# Changing an antibody Fv against Marinomonas TonB

The target was the energy transducer TonB from Marinomonas.

Target sequence: MAHNKRYPRASRRRNEEGVVSLSFVAHADGSVSDVSITKSSGYKRLDNAVLDMIKRSVPLPVFTKGMVESELRINLPVSFKLSDYR

Starting Fv, with each chain numbered sequentially: VH: EVKLEESGGGLVQPGGSMKLSCATSGFSFNKYLMDWVRQSPEKGLEWVAEINTKKHFHATYYAESVKGRFTISRDDSKRRVYLQMNTLRAEDTGIYYCTGSERDYYALQYWGQGTLVTVSA VL: DVVMTQTPLSLPVSLGNQASISCRSSQSVYSYDGDISLHWYLQKPGQSPKLLIYKASNRFSGVPDRFSGSGSGTDFTLKISRVEAEDLGVYFCSQSMNGMHTFGSGTKLEIK

The predicted pose of the binder on its target:
Amino acid sequence: MAHNKRYPRASRRRNEEGVVSLSFVAHADGSVSDVSITKSSGYKRLDNAVLDMIKRSVPLPVFTKGMVESELRINLPVSFKLSDYR
Amino acid sequence: EVKLEESGGGLVQPGGSMKLSCATSGFSFNKYLMDWVRQSPEKGLEWVAEINTKKHFHATYYAESVKGRFTISRDDSKRRVYLQMNTLRAEDTGIYYCTGSERDYYALQYWGQGTLVTVSA
Amino acid sequence: DVVMTQTPLSLPVSLGNQASISCRSSQSVYSYDGDISLHWYLQKPGQSPKLLIYKASNRFSGVPDRFSGSGSGTDFTLKISRVEAEDLGVYFCSQSMNGMHTFGSGTKLEIK
């Protein structure tokens, strides 16, 4: 999932940084539902970049052998820091 | 012609629940973000919640004052937006507007006429 | 939260005269690809708000050219070059930069 994160170029040019907090339900087939941005980064562009990351990441490889759940609620912080990029 | 029509408002006691509905027509609903905004004499215009398009998982956003109590949803086939309001408080009293915007505008382009919600003992 | 401060709160004006309304944000409302996420709405008596100006200076469809918006950073102005009776109501500025919308308290435009 993290390898599908892309820092928007416009955000990098504008020095936009922050953490987007996301909540969603992952299903055994790798689909997602009940997606909510529980805390904005303060920049809609960064918040949307997280939604695009999730879109590129489905179907999710969330379920492992031995798990009995058919669905799982995931709370995910996604960080955008300029020090991590050029 | 663009139309947004809210319904479901009324009088409710504190701690009660209410579900608002918004019927829409005249625009490409599936491409629009949909919001609820409320208006009261005490707080003026106050954004409440937003729901994204299906392409973005109907992802939701809530004002801090309503998190955990309110749920926004949409039915793209019926072109309707809903607001489920639980654990209502006196400060939730106001006129509730259904609004829509295209992503590129980031402005609330279309507004309904509003439905009054009164939370009073 | 980004706080939007409007001045004046009440603006009496004679028909045909210019009106000017100020909006100041507590932080810059600069967002998406350099766009200014500052918008103006008009709420006429007995009606819901309607979008008037988006992205600081763009008139929404059907808005007469006597309305103009300007400004950048934290300071924004709405001007009405020749006020008509149909322009009466409450004007709200709003920002949409940070994933939520916040609104000014409004400026009531009324006839002297």
């Amino acid at each position: 999932m993290a390898h599908n994160k892309r820092y928007p170029r416009a955000s990098r040019r504008r020095n936009e940084e922050g953490v987007v907090s996301l909540s969603f339900v992952a299903h055994a087939d790798g689909s997602v539902s009940d997606v909510s941005i529980t805390k904005s980064s303060g920049y809609k562009r960064l918040d949307n970049a997280v939604l695009d990351m999730i879109k590129r990441s489905v179907p999710l490889p969330v379920f492992t052998k031995g798990m009995v759940e058919s669905e799982l609620r995931i709370n995910l912080p996604v960080s955008f820091k300029l020090s991590d990029y050029r | 012609e663009v139309k947004l029509e809210e319904s479901g408002g009324g009088l409710v006691q504190p701690g009660g629940s209410m579900k608002l509905s918004c019927a829409t027509s005249g625009f490409s609903f599936n491409k629009y973000l949909m919001d609820w905004v409320r208006q009261s004499p005490e707080k003026g215009l106050e954004w409440v919640a937003e729901i994204n398009t299906k392409k973005h998982f109907h992802a939701t956003y809530y004002a801090e004052s309503v998190k955990g109590r309110f749920t926004i949803s949409r039915d793209d086939s019926k072109r309707r937006v809903y607001l489920q309001m639980n654990t209502l408080r006196a400060e939730d009293t106001g006129i509730y507007y259904c609004t829509g915007s295209e992503r590129d505008y980031y402005a609330l382009q279309y507004w309904g006429q509003g439905t009054l919600v009164t939370v009073s003992a | 939260d980004v706080v939007m401060t409007q001045t004046p709160l009440s603006l009496p004006v004679s028909l045909g005269n210019q009106a000017s309304i100020s909006c100041r944000s507590s932080q810059s409302v600069y967002s998406y690809d350099g766009d200014i996420s500052l918008h103006w709405y008009l709420q006429k008596p007995g009606q819901s708000p309607k979008l008037l100006i988006y992205k600081a200076s763009n008139r929404f469809s059907g808005v007469p050219d006597r309305f103009s918006g300007s400004g950048s950073g934290t300071d924004f102005t709405l001007k009405i070059s020749r006020v008509e009776a149909e322009d009466l109501g409450v004007y709200f500025c709003s920002q949409s930069m940070n994933g939520m919308h916040t609104f000014g308290s409004g400026t009531k435009l009324e006839i002297k």

All structures and binding effects here were computed, not observed experimentally.

## Round 1: VH F57E + VL G99P

VH F57, in CDR-H2, lay against TonB V32, V35, I54 and K55, while VL G99, in CDR-L3, grazed TonB S40, K44 and D47. The variant was predicted to outperform the starting design and became the parent sequence.

VH E57 kept only V35, but VL P99 settled against S40 and K44, and VH D104 gained a salt bridge to K44. Proline may have stiffened the loop usefully, though neither change was tested alone.

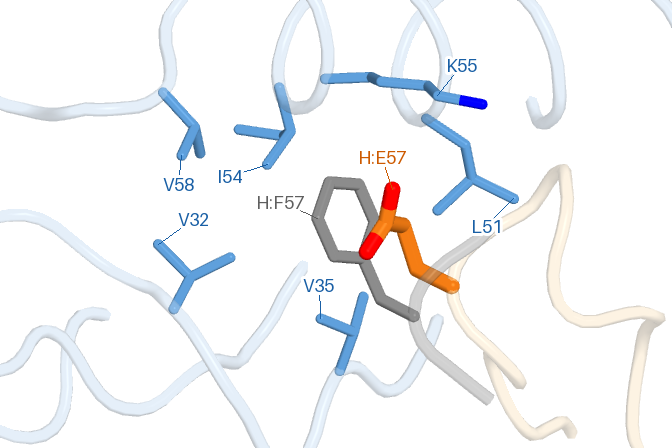
VH F57E near TonB V32, V35, I54 and K55, with the old side chain gray, the new one orange and target residues blue. Throughout, dashed lines are the polar contacts of just the one model drawn; the text follows the consensus of the predictions, so the two can differ.

## Round 2: VL N98H

VL N98 only brushed TonB G42. Histidine was judged likely to be very detrimental to binding, and the parent stayed. The complex could not be modelled reliably, and so slight a contact did not explain why.

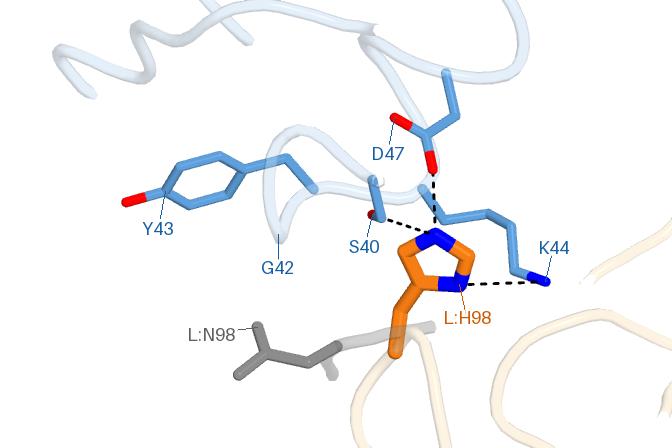
VL N98H near TonB S40, G42, Y43 and K44.

## Round 3: VH E50Q + VL N98T

VH E50, in CDR-H2, formed a salt bridge with TonB K44, and VL N98 skimmed G42. The computed verdict was strongly destabilizing for binding, so both changes were dropped. No dependable pose emerged. Glutamine lacks the charge that paired with the lysine, a plausible cause, but the threonine could also have contributed.

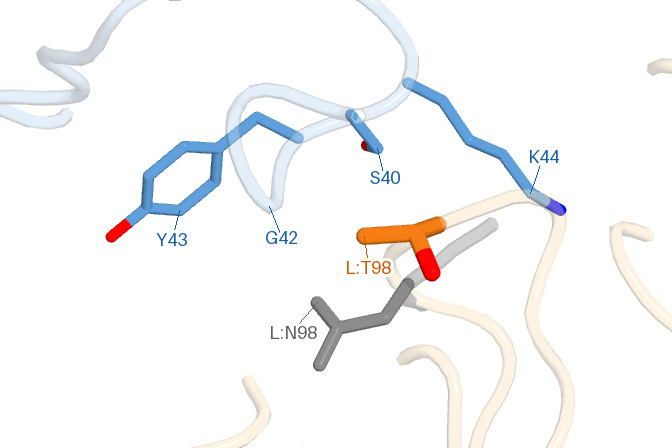
VL N98T near TonB S40, G42, Y43 and K44.

## Round 4: VL Y32S + VL N98Q

VL Y32, in CDR-L1, rested against TonB A10 and R45 and hydrogen-bonded to R14 through its backbone. VL N98 again only grazed G42. This variant beat the parent in the predictions and replaced it.

VL S32 kept the backbone bond and added a hydrogen bond to R45, while VL Q98 stayed marginal. A small hydroxyl side chain may suit this charged patch better than a ring, although the two changes were not separated.

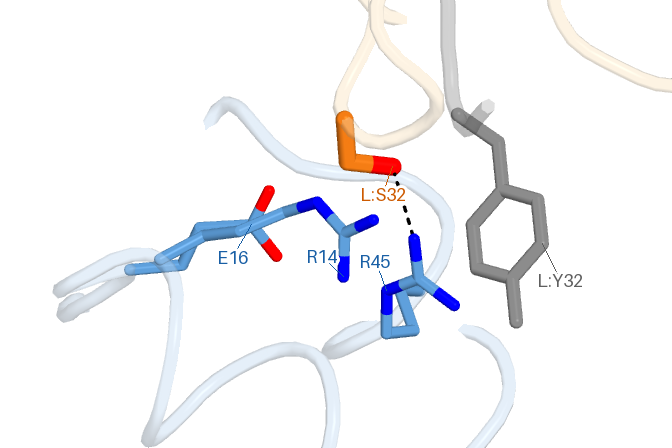
VL Y32S near TonB R14, E16 and R45, with the old binder laid onto the new pose.

## Round 5: VH E57L

VH E57 touched only TonB V35. Leucine was predicted to benefit binding and was carried forward. It reached I54 as well as V35, probably because a hydrocarbon side chain matches those nonpolar residues better than a carboxylate, which is costly to pull out of water.

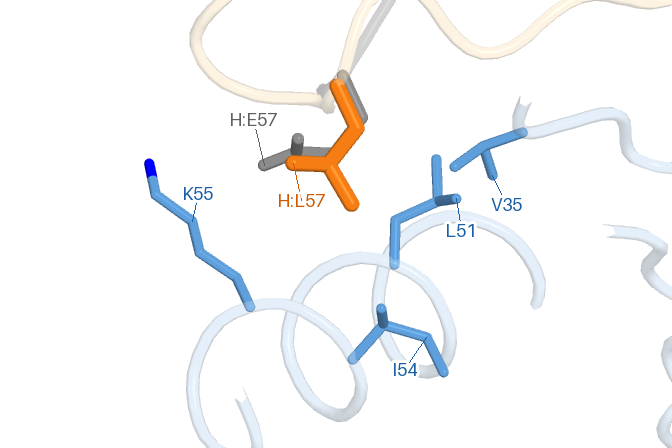
VH E57L near TonB V35, L51, I54 and K55.

## Round 6: VH E50L + VL S31Y

VH E50 paired with TonB K44, and VL S31, in CDR-L1, made glancing contact with R14. Together the changes came out as severely destabilizing in the modelling, leaving the parent in place. The binder's placement was too uncertain to interpret. Losing the acid was again a suspect, as was the added bulk of tyrosine.

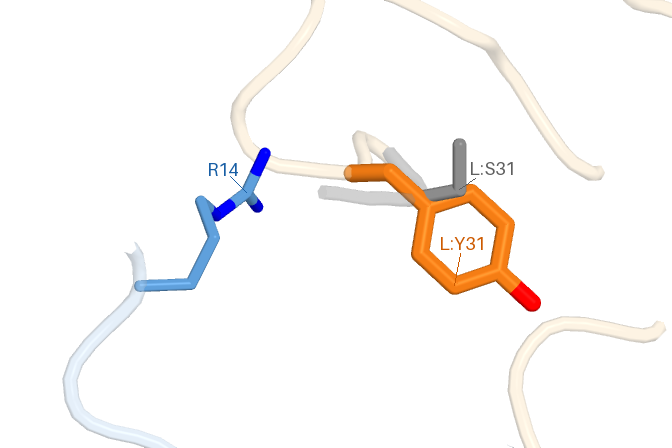
VL S31Y near TonB R14, with the variant laid onto the parent's pose.

## Round 7: VL Q98H + VL M100F

In CDR-L3, VL Q98 sat against TonB G42, and VL M100 had no consistent target contact. The variant was predicted to outperform the parent, and both changes were kept.

VL H98 made no lasting contact, but VL F100 lay against K44, as did VH Y61. Aromatic rings can cover a lysine's hydrocarbon stem, which may explain the gain. Histidine at VL 98 had fared very badly in round 2, so its effect apparently depended on the surrounding sequence.

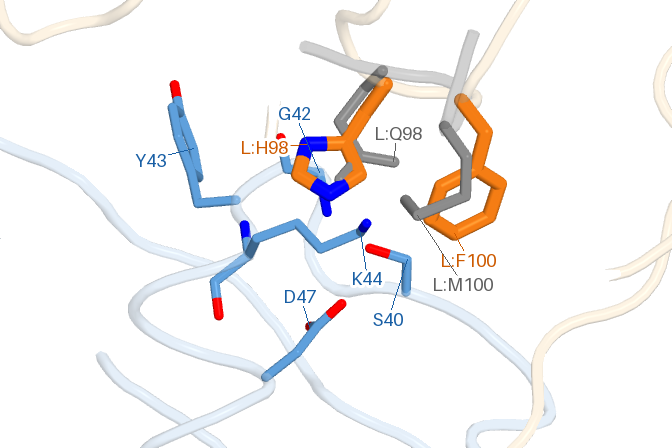
VL Q98H + VL M100F near TonB S40, G42, Y43, K44 and D47.

## Round 8: VL H98F + VL F100P

VL H98 was largely clear of the target, while VL F100 leaned on TonB K44. The pair was likely detrimental to binding, by the prediction, and was discarded.

VL F98 merely brushed G42, and VL P100 lost K44. The VL S32 hydrogen bond to TonB E16 and the VL D33 salt bridge to R14 also disappeared. This fitted a useful role for the ring at VL 100 without proving it.

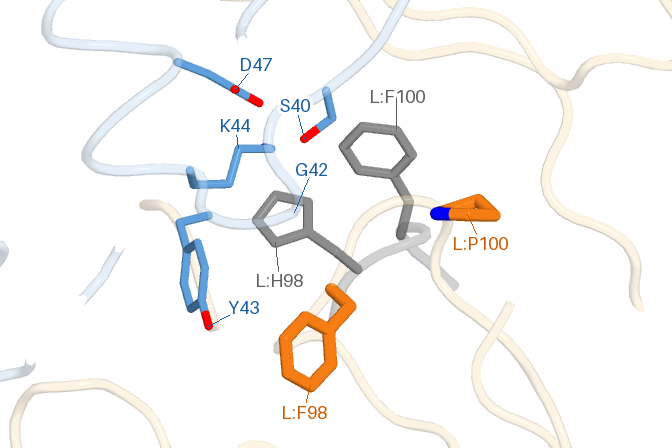
VL H98F + VL F100P near TonB S40, G42, Y43, K44 and D47.

## Round 9: VH L33D

VH L33, in CDR-H1, had no regular contact with TonB. The predicted verdict on aspartate was strongly destabilizing, and leucine stayed.

VH D33 did form a salt bridge with K44, but VH Y61 and VH D104 stopped packing against that lysine, and VH A59 left V35. With VH E50 and VH D104 already serving K44, another acid may have crowded like charges together.

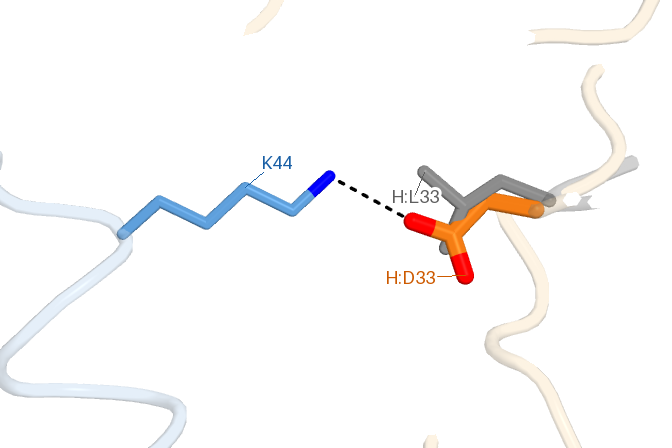
VH L33D near TonB K44.

## Round 10: VH E50L + VH L57W

VH E50 bridged to TonB K44, and VH L57 covered V35, I54 and K55. The variant fell far short of the parent in the predictions and was not kept.

VH W57 spread further, adding V32, L51 and V58 and a hydrogen bond to the L51 backbone. However, VH L50 left K44, and the VH D104 salt bridge went too. Lost charge pairing may have outweighed the extra packing, so tryptophan's own effect remained unknown.

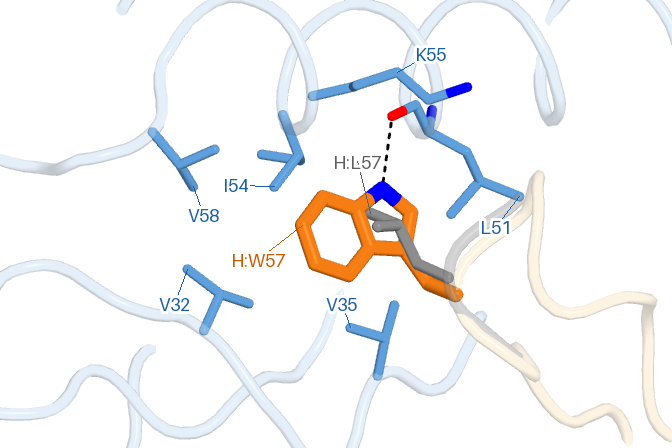
VH L57W near TonB V32, V35, L51, I54, K55 and V58.

## Round 11: VH Y105F + VL S32L

VH Y105, in CDR-H3, lay along TonB K44 and hydrogen-bonded to its backbone. VL S32 hydrogen-bonded to R14, E16 and R45. These changes were expected to harm binding greatly, so the parent stood.

VH F105 lost its hold on the target, and VL L32 kept only packing against R14. VH D104 also let go of K44. Each change removed a hydroxyl, and either loss could have been responsible.

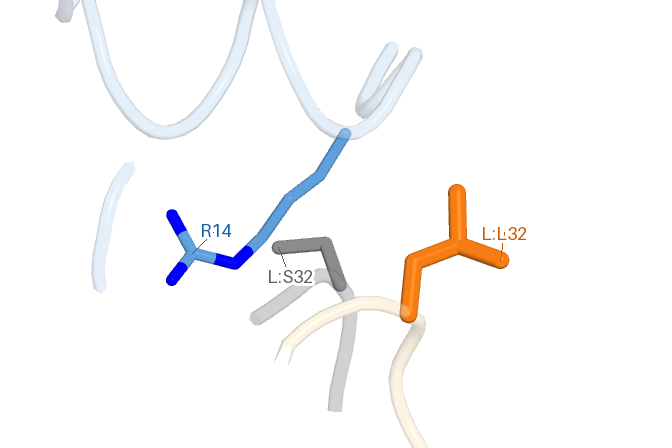
VL S32L near TonB R14, with the old binder laid onto the new pose.

## Round 12: VH R103E

VH R103, in CDR-H3, made no persistent target contact. Glutamate was computed to be roughly neutral for binding and was not adopted. It packed against TonB K44 without a salt bridge, while VH D104 and VH Y61 lost their contacts there. Apparently one set of contacts was traded for another.

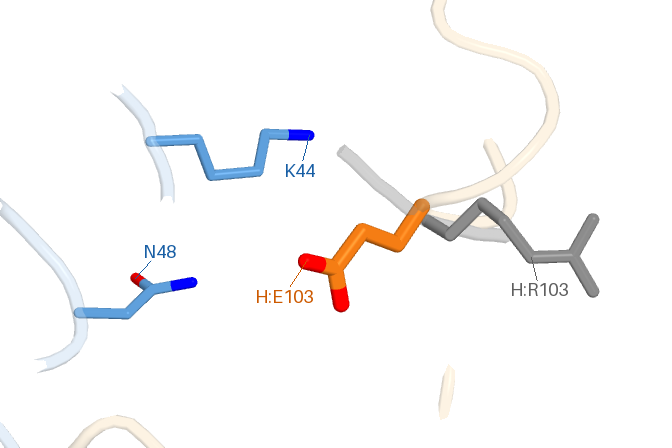
VH R103E near TonB K44 and N48.

## Round 13: VH D104E + VL H98T

VH D104 packed and formed a salt bridge with TonB K44 and hydrogen-bonded to N48, while VL H98 had no firm contact. The variant was predicted to underperform the parent, which was retained.

VH E104 kept the packing and hydrogen bond but not the salt bridge, and VL T98 just grazed G42. The extra methylene may have misplaced the charge, though CDR-L1 also lost bonds to TonB R14 and E16.

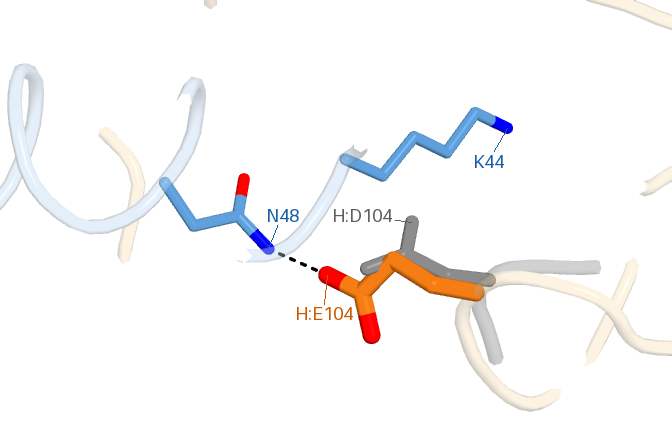
VH D104E near TonB K44 and N48.

## Round 14: VH A59I + VL S32N

VH A59, in CDR-H2, nestled against TonB V35 and L51, and VL S32 bonded to R14, E16 and R45. The modelling rated the pair as highly detrimental to binding, and it was dropped. No trustworthy complex was obtained. Both replacements were larger, so crowding at either site was possible.

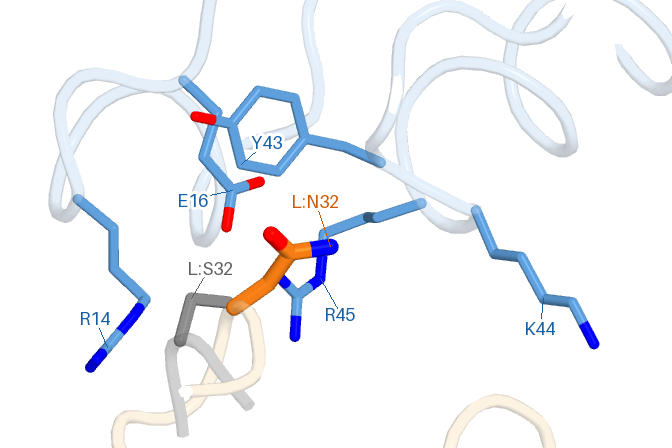
VL S32N near TonB R14, E16, Y43, K44 and R45.

## Round 15: VH Y105S + VL D33L

VH Y105 held TonB K44, and VL D33, in CDR-L1, formed salt bridges with R14 and R45. The predicted effect was strongly destabilizing, and the parent was unchanged.

VH S105 no longer engaged the target, and VL L33 only skimmed the arginines and their neighbors. Serine presumably lacked tyrosine's reach, and leucine offered no countercharge.

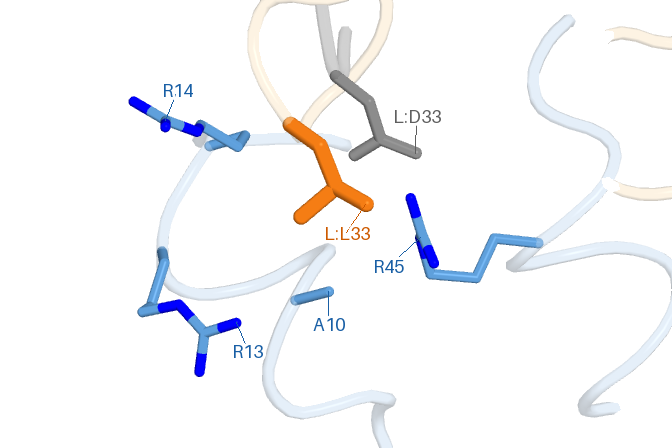
VL D33L near TonB A10, R13, R14 and R45.

## Round 16: VH L57I + VH A59S

VH L57 contacted TonB V35, I54 and K55, and VH A59 contacted V35 and L51. The variant did far worse than the parent in the predictions and was set aside.

All those contacts survived, and VH I57 even added L51, so contacts did not explain the drop. A hydroxyl against nonpolar residues, or isoleucine's branching near the backbone, might have been unfavorable.

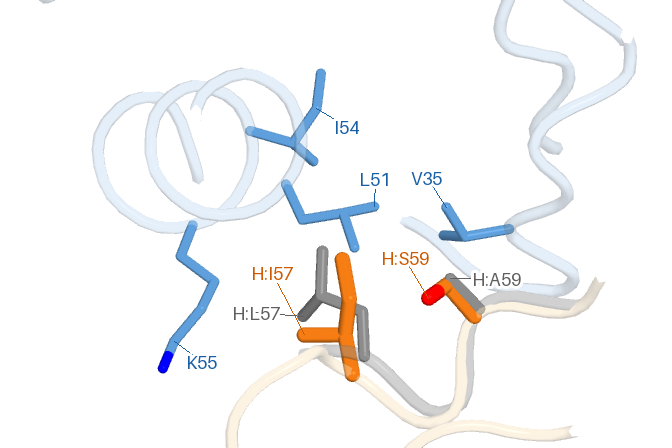
VH L57I + VH A59S near TonB V35, L51, I54 and K55.

## Round 17: VL S32L + VL D33F

VL S32 and VL D33 supplied hydrogen bonds and salt bridges to the TonB patch of R14, E16 and R45. Replacing both was predicted to be very damaging to binding, so they stayed.

VL L32 lay against A10 and R14, and VL F33 drifted out of contact. The nonpolar pair probably left those charges without suitable partners.

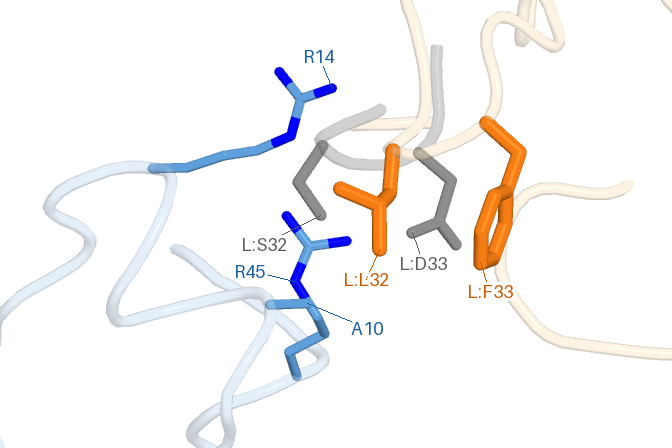
VL S32L + VL D33F near TonB A10, R14 and R45, with the old binder laid onto the new pose.

## Round 18: VH A59L + VH Y105S

VH A59 fitted against TonB V35 and L51, and VH Y105 flanked K44. The computed verdict was heavily destabilizing, and neither change was kept. The pose could not be established with confidence. Leucine may have been too large, and serine too short.

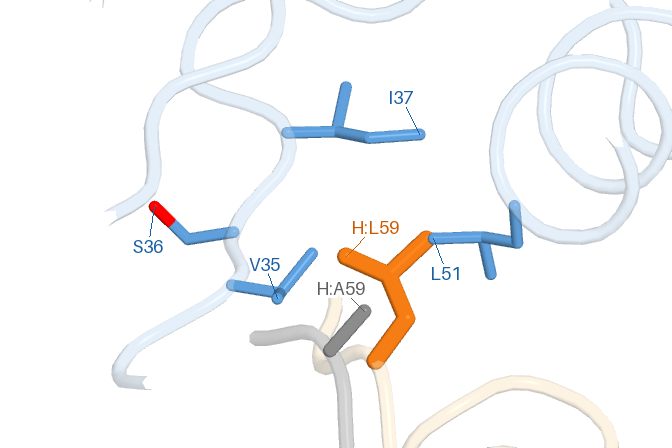
VH A59L near TonB V35, S36, I37 and L51.

## What the predictions favored against TonB

The best design came from round 7 and carried VH F57L and VL Y32S + N98H + G99P + M100F. It was predicted to bind far better than the start, with a confidently modelled interface.

Final sequence: VH: EVKLEESGGGLVQPGGSMKLSCATSGFSFNKYLMDWVRQSPEKGLEWVAEINTKKHLHATYYAESVKGRFTISRDDSKRRVYLQMNTLRAEDTGIYYCTGSERDYYALQYWGQGTLVTVSA VL: DVVMTQTPLSLPVSLGNQASISCRSSQSVYSSDGDISLHWYLQKPGQSPKLLIYKASNRFSGVPDRFSGSGSGTDFTLKISRVEAEDLGVYFCSQSMHPFHTFGSGTKLEIK

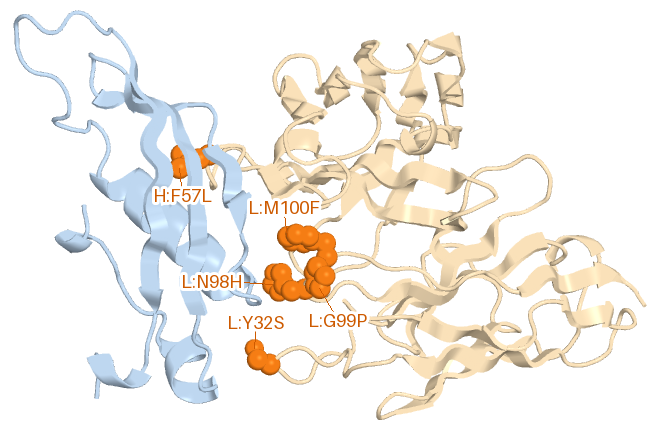
The final complex, with TonB pale blue, the binder pale orange and side chains that differ from the start as orange spheres.

The predictions favored enclosing TonB K44 with two acids, VH E50 and VH D104, and the rings of VH Y61, VH Y105 and VL F100. At TonB R14, E16 and R45, they favored a small hydroxyl at VL 32 beside an acid at VL 33.

The nonpolar TonB patch of V35, L51 and I54 suited leucine at VH 57 and alanine at VH 59. Framework residues, never varied, also contributed: VH T60 paired backbone to backbone with the TonB strand at V35 and I37, and VH K67 bonded to the T38 backbone.

The predictions argued against an extra acid at VH 33, and preferred leucine to glutamate at VH 57. Every variant replacing VH E50, VH A59, VH Y105, VL S32 or VL D33 fared far worse, though always with a second change present. Those residues looked best left alone, even when a variant offered more contacts elsewhere.